Tuning a minibinder against a Methylobacterium HTH crp-type domain-containing protein

The chemical problem at this site was to cover nonpolar side chains while accommodating the charges and exposed backbone around them. The target, an HTH crp-type domain-containing protein from Methylobacterium, presented a helix running from acidic residues past an arginine to a hydrophobic patch, with strands and loops alongside. The 84-residue binder met it mainly through helix 3, supported by helix 1.

Target sequence: MLSPLIQKLGIRFRLSDHDRTALQQVNGRIVSVGAHQDLIEEGEASDHVTFIRSGFACRYRILPDGERAIIAYLVPGDACDLYAPLLGRMDHAVATLTRCDVAVVSRQDLGMLTSDHPSIADALHVSDLVDEAISREWLVSMGRRSAEKQIAHLLCELLARLQVVGLATSDSYEFPITQADLADASGLSVVHTNRVLQTLRAEGLVVLRHKNLFIPNLNRLHAFAGFDTNYLHLPPTSNHPARMQFKSDPVRLQ

Starting binder: DDELKREYEEFLEQEIEVFRIIGISEDEAVSLIERVLEETDAEFEEYARENPGVSPREIFYIARHYRRMLIYLALIYIIRARRS

Co-folded model of the target and the binder:
Amino acid sequence: MLSPLIQKLGIRFRLSDHDRTALQQVNGRIVSVGAHQDLIEEGEASDHVTFIRSGFACRYRILPDGERAIIAYLVPGDACDLYAPLLGRMDHAVATLTRCDVAVVSRQDLGMLTSDHPSIADALHVSDLVDEAISREWLVSMGRRSAEKQIAHLLCELLARLQVVGLATSDSYEFPITQADLADASGLSVVHTNRVLQTLRAEGLVVLRHKNLFIPNLNRLHAFAGFDTNYLHLPPTSNHPARMQFKSDPVRLQ
Amino acid sequence: DDELKREYEEFLEQEIEVFRIIGISEDEAVSLIERVLEETDAEFEEYARENPGVSPREIFYIARHYRRMLIYLALIYIIRARRS
């Protein structure tokens, strides 16, 4: 049911086999949704939480001047609406950018799950704090980075986020985001965004073909973008599964 | 309680740090945060009274998420206006 979420939570937080089984067995349904469809409308009230299982989605608003602002990309493992707004209404919309499969779980069933499994509740809270850090980093990019560094930084961030859920290699991933979608996330015009992508390609920093992004030299792209993974709070690479992490209680795993 | 107060102060400090980085004055930042708090305080107090089974910590996280999104959207608008 929630396999990408389990992968995402397990990278940062120790989940027992009991916790993982509970996440796998939570009541819900899987729905396939085509590209560029709203999953959640602004102002919508819902008694369900939607999780991305496959594909790309976004959070967005339409600004008073009619322009779209994409305020987050959502990848497999991400929740569209984990915490309801105060009155149970969304203050932004969520839409697919590609075809997506989503898992739909009632808030009552999710509430029972987190009540019965405090570690899952803590893991979801940590995941929300990381989402806050990503949002802050996007604001810093828009406010202080050049257009070229902003786009390069975003491409580095997506690599790291997709690696967590097994959807990227060490240096490549499927990048089906259109130039219009990239522009609206960056606060740039489509023309300026295209020019930035051409510059990154001409410098040999990225190769983009048939909706696949390849990074010939990851260290070089990181240095160009000023990318540091600290805000993503990822553990060091290990041969052990993501269920293994160190806290003040170092060993409960085999 | 004192733990929630510390977490609230950390939330505010993180948000103010973003304002400083993107070049928004402290006065503008404080004004925005105060407006968001004023617009939402009564609703969260009522939510807490209507939902006594929800812990203060859970209410804090719900409020944090909602208020952060309001602040984020306001900042997006300001930044985009400066870049246009």

All structures and binding outcomes here were computed rather than measured. Each round made substitutions in the parent sequence, meaning the best design up to that point, and was compared with it.

1. Together, H65Y, R68D and L73F were predicted to be detrimental to binding. In helix 3 of the parent, H65 hydrogen-bonded to target D128, R68 formed a salt bridge with target E132, and L73 lay against target R61 and I71. The variant could not be placed reliably. Aspartate facing a glutamate may have been repulsive, but that substitution was not tested alone.

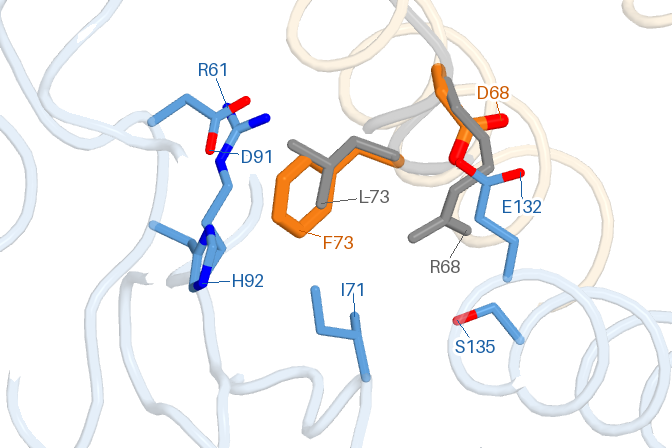
L73F and R68D near target R61, I71 and E132, with old side chains in gray, new ones in orange and target residues in blue. Only one of the repeated predictions is pictured each time, with dashes for its possible hydrogen bonds; the text goes by what most predictions agree on, which may be fewer bonds.

2. When E15K went into helix 1, predicted affinity fell sharply. Binder E15 had only grazed target R136, and the lysine variant gave no trustworthy complex. A plausible reading is that the charge reversal put two positive groups close together, so even a marginal contact could matter.

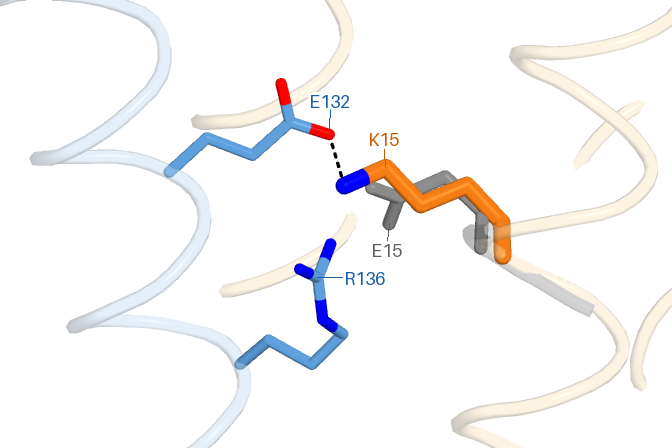
E15K beside target E132 and R136.

3. With I76Q installed, the design was modelled as a superior binder and became the parent sequence. The helix 3 isoleucine had rested against target I71. Glutamine kept that contact, hydrogen-bonded to the same residue's backbone and reached target L139. Its amide probably suited a spot where polar backbone lay among nonpolar side chains. Binder E15 also gained a salt bridge to target R136.

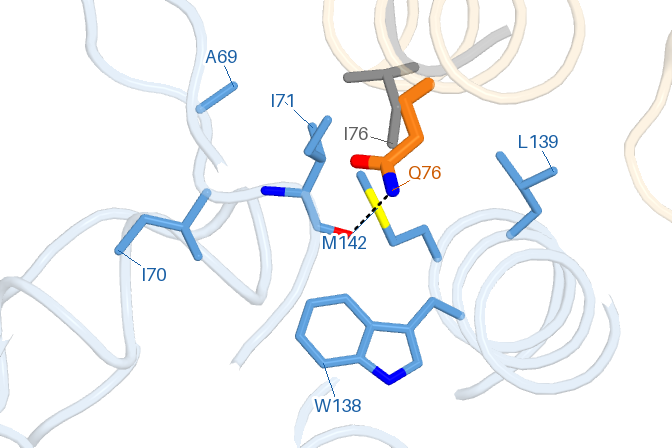
I76Q among target I70, I71, L139 and M142.

4. Carrying R68W, the binder was expected to bind much more readily, and the substitution was kept. Arginine's salt bridge to target E132 gave way to a tryptophan lying along target E132, S135, R136 and L139, with a hydrogen bond to the serine. The pose shifted, bringing binder F11 onto target E132 and binder V18 onto target L139. Broad coverage of the target helix apparently outweighed the lost ion pair.

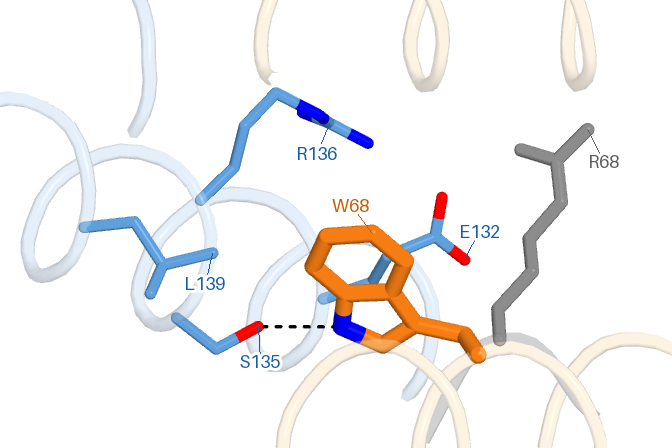
R68W alongside target E132, S135, R136 and L139.

5. According to the prediction, Q14D, Y66E and Y72D made the binder far worse at holding the target. Binder Q14 had hydrogen-bonded to target R136, Y66 had touched target L87, and Y72 had spanned target I71, S135 and L139. No dependable pose emerged. Trading aromatic rings for carboxylates beside nonpolar surface was a likely cost, though the individual effects were unresolved.

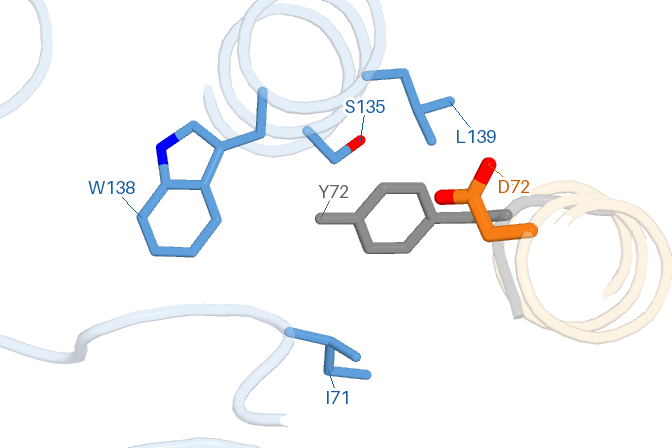
Y72D laid onto the parent's pose, near target I71, S135, W138 and L139.

6. The computed effect of E15W, Y61R and I79L was improved engagement, and all three were carried forward. In helix 1, W15 covered target E132, R136 and L139 and hydrogen-bonded to the glutamate, where E15 had held no steady contact. In helix 3, binder R61 kept tyrosine's contact with target H125 and added a salt bridge to target D122. L79 retained target L139 and M142 and reached G143. Binder W68 meanwhile moved toward target D128 and D131. This round alone could not apportion the credit.

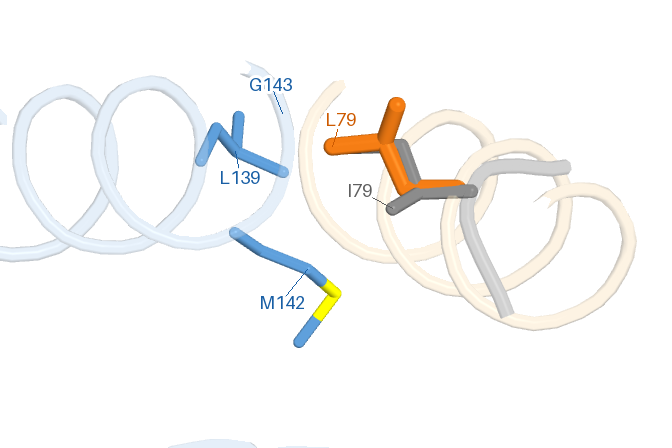
I79L next to target L139, M142 and G143.

7. For binding, Y47F, L70E and L79K were predicted to be strongly detrimental. Binder Y47 and L70 had only skimmed target loops, whereas L79 sat on target L139, M142 and G143. The variant's placement was uncertain. Lysine on that hydrophobic patch, or glutamate near target D91, could each have contributed.

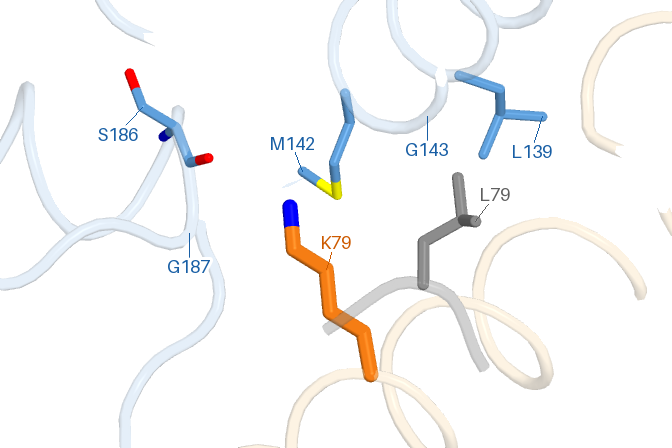
L79K laid onto the parent's pose, near target L139, M142 and G143.

8. When Y72V, Q76R and R80Q were introduced, modelled affinity held about level, and the parent stayed. V72 touched only target I71, losing tyrosine's wider reach. Binder R80 had hydrogen-bonded to the backbone of target I70, D184 and A185; Q80 did not, but the new R76 took over those same partners. Arginine apparently could do this job from either of two neighboring helical turns.

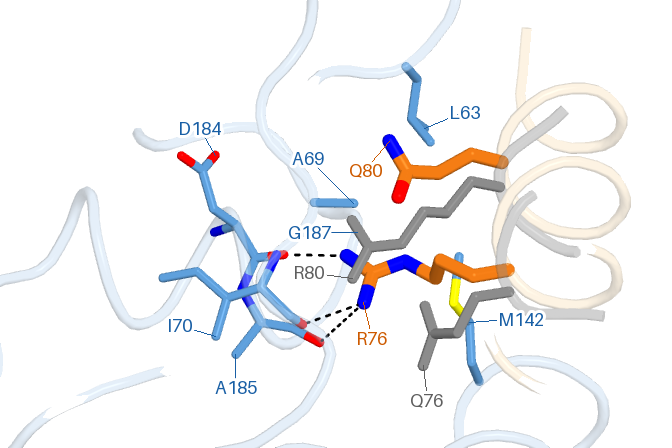
R80Q and Q76R among target L63, I70, M142, D184 and A185.

9. With I22M, R80D and R83M in place, the model indicated a far inferior binder. Position 22 remained marginal, but the end of helix 3 lost its grip and the pose shifted. D80 lacked arginine's bonds to the backbone of target I70, D184 and A185, while M83 lacked those to target Q150 and the backbone of M142 and S186. Unlike in round 8, no replacement donor was supplied, which may explain the difference.

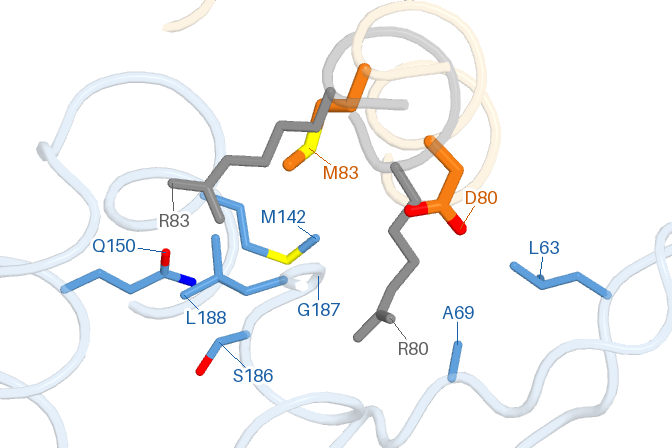
R80D and R83M near target L63, M142, Q150 and S186.

10. Given F44A, Y72F and R83T, the binder was predicted to bind much as before, and none was adopted. A44 in helix 2 lost contact with target L87. F72 still covered target I71, S135 and L139 without tyrosine's backbone hydrogen bond, and T83 gave up arginine's polar contacts. This suggested that the hydroxyl at 72 and the arginine at 83 were dispensable, at least with binder R80 present.

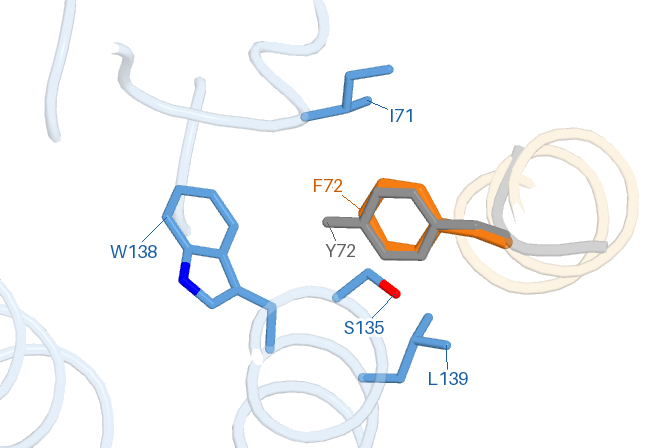
Y72F beside target I71, S135, W138 and L139.

11. By the prediction, Y66L left the binder no better or worse at holding the target, so tyrosine stayed. Leucine leaned on target L87 as the ring had, and binder I62 joined it there. An aliphatic side chain seemed sufficient for this loop contact.

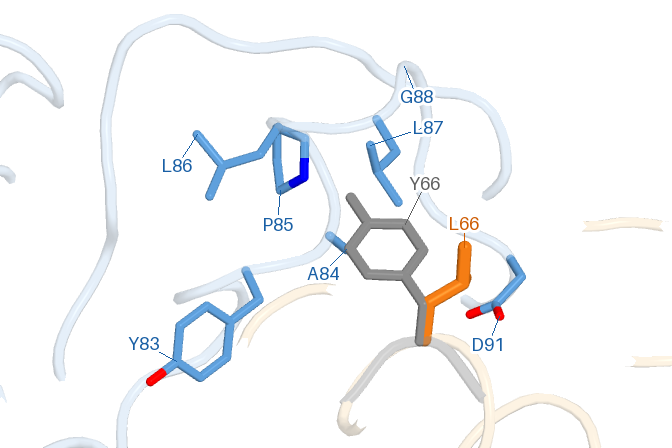
Y66L by the target loop containing P85, L86 and L87.

12. After L70K, computed engagement was comparable to that of the parent, which was retained. Leucine had just brushed target D91, and lysine made no consistent contact. Placing a positive charge near an acid did not produce a salt bridge, perhaps because the flexible side chain could remain in solvent.

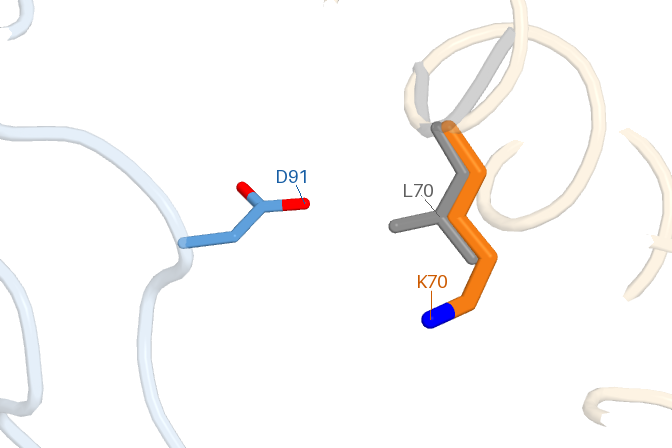
L70K near target D91.

13. The reversion L79I was predicted to be neutral for binding and was not kept. Isoleucine still met target L139 and M142, missing only G143. Either hydrophobic shape appeared to serve, implying that the gain in round 6 came mainly from E15W, Y61R or both.

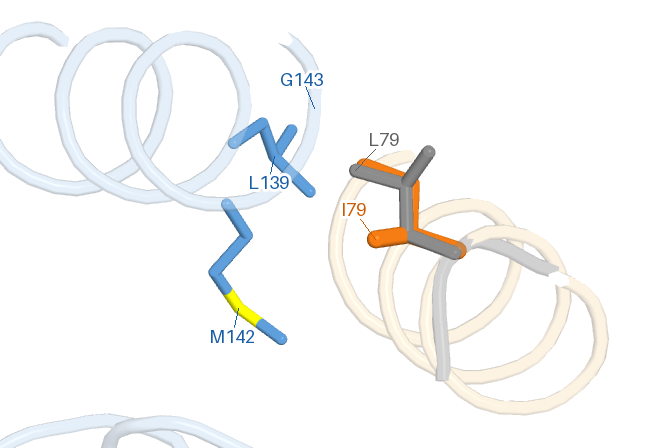
L79I next to target L139, M142 and G143.

14. When L73Q was put into helix 3, expected affinity held, and leucine remained in the parent. Glutamine preserved packing against target R61 and I71 and hydrogen-bonded to target R61 and D91, while binder Q76 lost touch with target L139. The new bonds may only have repaid the cost of stripping water from the amide.

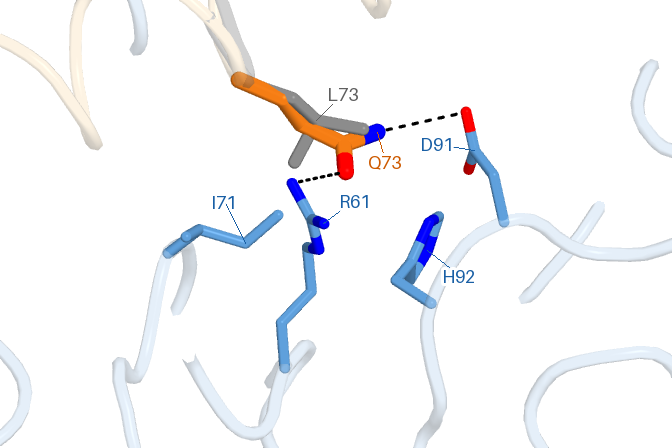
L73Q among target R61, I71, D91 and H92.

15. With Y66F, M69R and L73I installed, the design was modelled as an inferior binder. R69 exchanged methionine's contact with target H92 for a salt bridge to target D91, but F66 and I73 lost their steady contacts. In the shifted pose, binder W68 also lost its hydrogen bond to target D128. New ion pairing apparently failed to compensate for the disturbed packing.

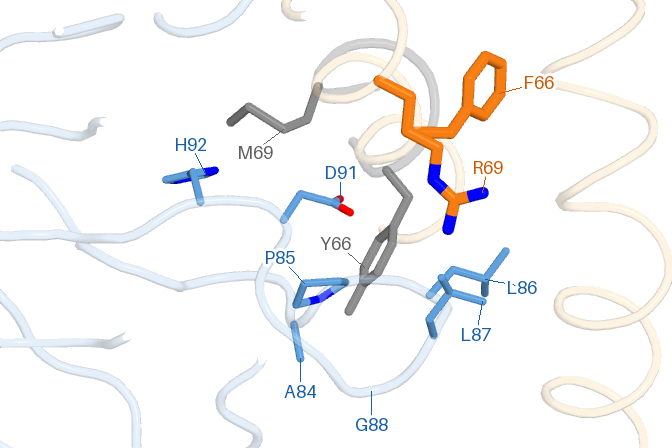
Y66F and M69R near target L87, D91 and H92.

16. Bearing E13S, R61G and R64P, the binder was expected to bind far less readily. E13 had no stable partner, but binder R61 and R64 had formed salt bridges with target D122 and E132, respectively. No reliable complex was obtained. Besides removing those charges, glycine and proline could have destabilized helix 3, one through flexibility and the other by interrupting backbone hydrogen bonding.

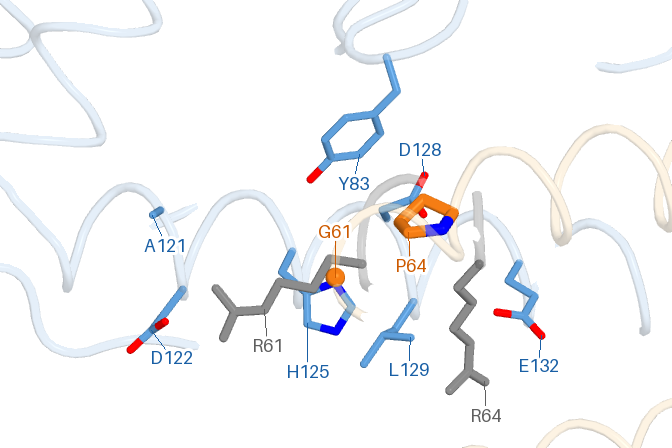
R64P and R61G laid onto the parent's pose, near target D122, H125, L129 and E132.

17. According to the prediction, V18W, E43F and L73Y made the binder much worse at holding the target. W18 kept valine's partners, target R136 and L139; F43 settled against target L87; and Y73 added hydrogen bonds to target D91 and H92. Binder F11 and Q14 did lose their contacts with target E132 and R136, possibly through crowding in helix 1, but the contacts did not explain so large a drop.

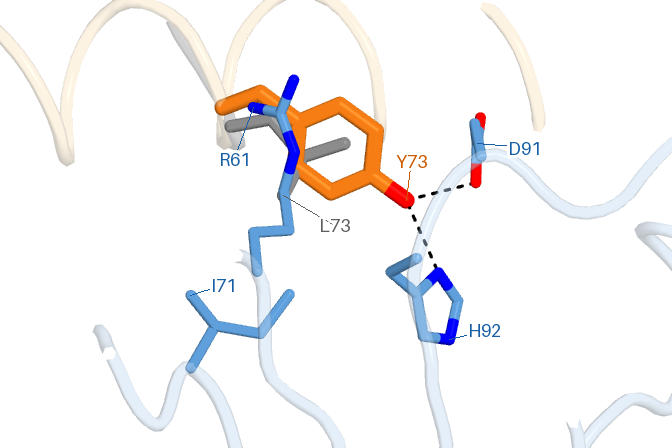
L73Y among target R61, I71, D91 and H92.

The best design overall came from round 6 and carried E15W, Y61R, R68W, I76Q and I79L. It was predicted to bind far better than the start, with a confidently modelled interface.

Final binder: DDELKREYEEFLEQWIEVFRIIGISEDEAVSLIERVLEETDAEFEEYARENPGVSPREIFRIARHYRWMLIYLALQYILRARRS

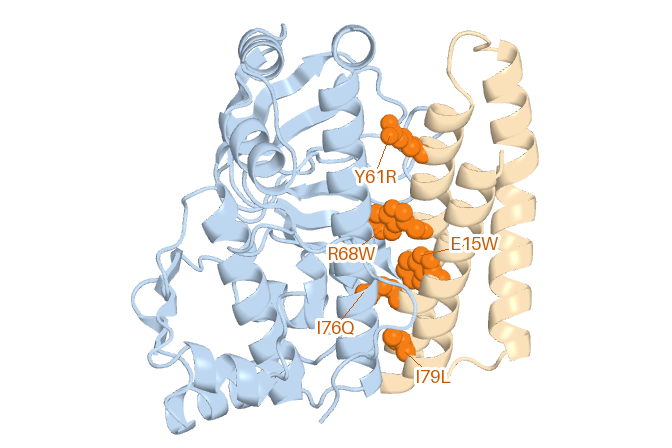
The final complex, with the target in pale blue, the binder in pale orange and side chains that differ from the start as orange spheres.

For this target, the predictions favored broad aromatic coverage of the helix around target D128 to L139. Tryptophan at binder position 68 had the clearest support, and another at 15 belonged to a favorable combination. Binder 72 covered target I71 and L139 with either tyrosine or phenylalanine, while 79 suited leucine or isoleucine. At 76, glutamine was preferred to isoleucine, although its initial backbone hydrogen bond did not persist.

Around that core, the favored designs kept arginines at binder 61 and 64 facing target acids, and another at 80, or alternatively 76, reaching the backbone of target I70, D184 and A185. Binder 66, 70 and 73 tolerated leucine, lysine and glutamine, respectively, without benefit. The predictions argued against lysine at 15 and, on the weaker evidence of combined substitutions, against acids at 68, 72 or 80, lysine at 79, and helix breakers in helix 3. Extra hydrogen bonds or salt bridges near target D91 brought no predicted gain.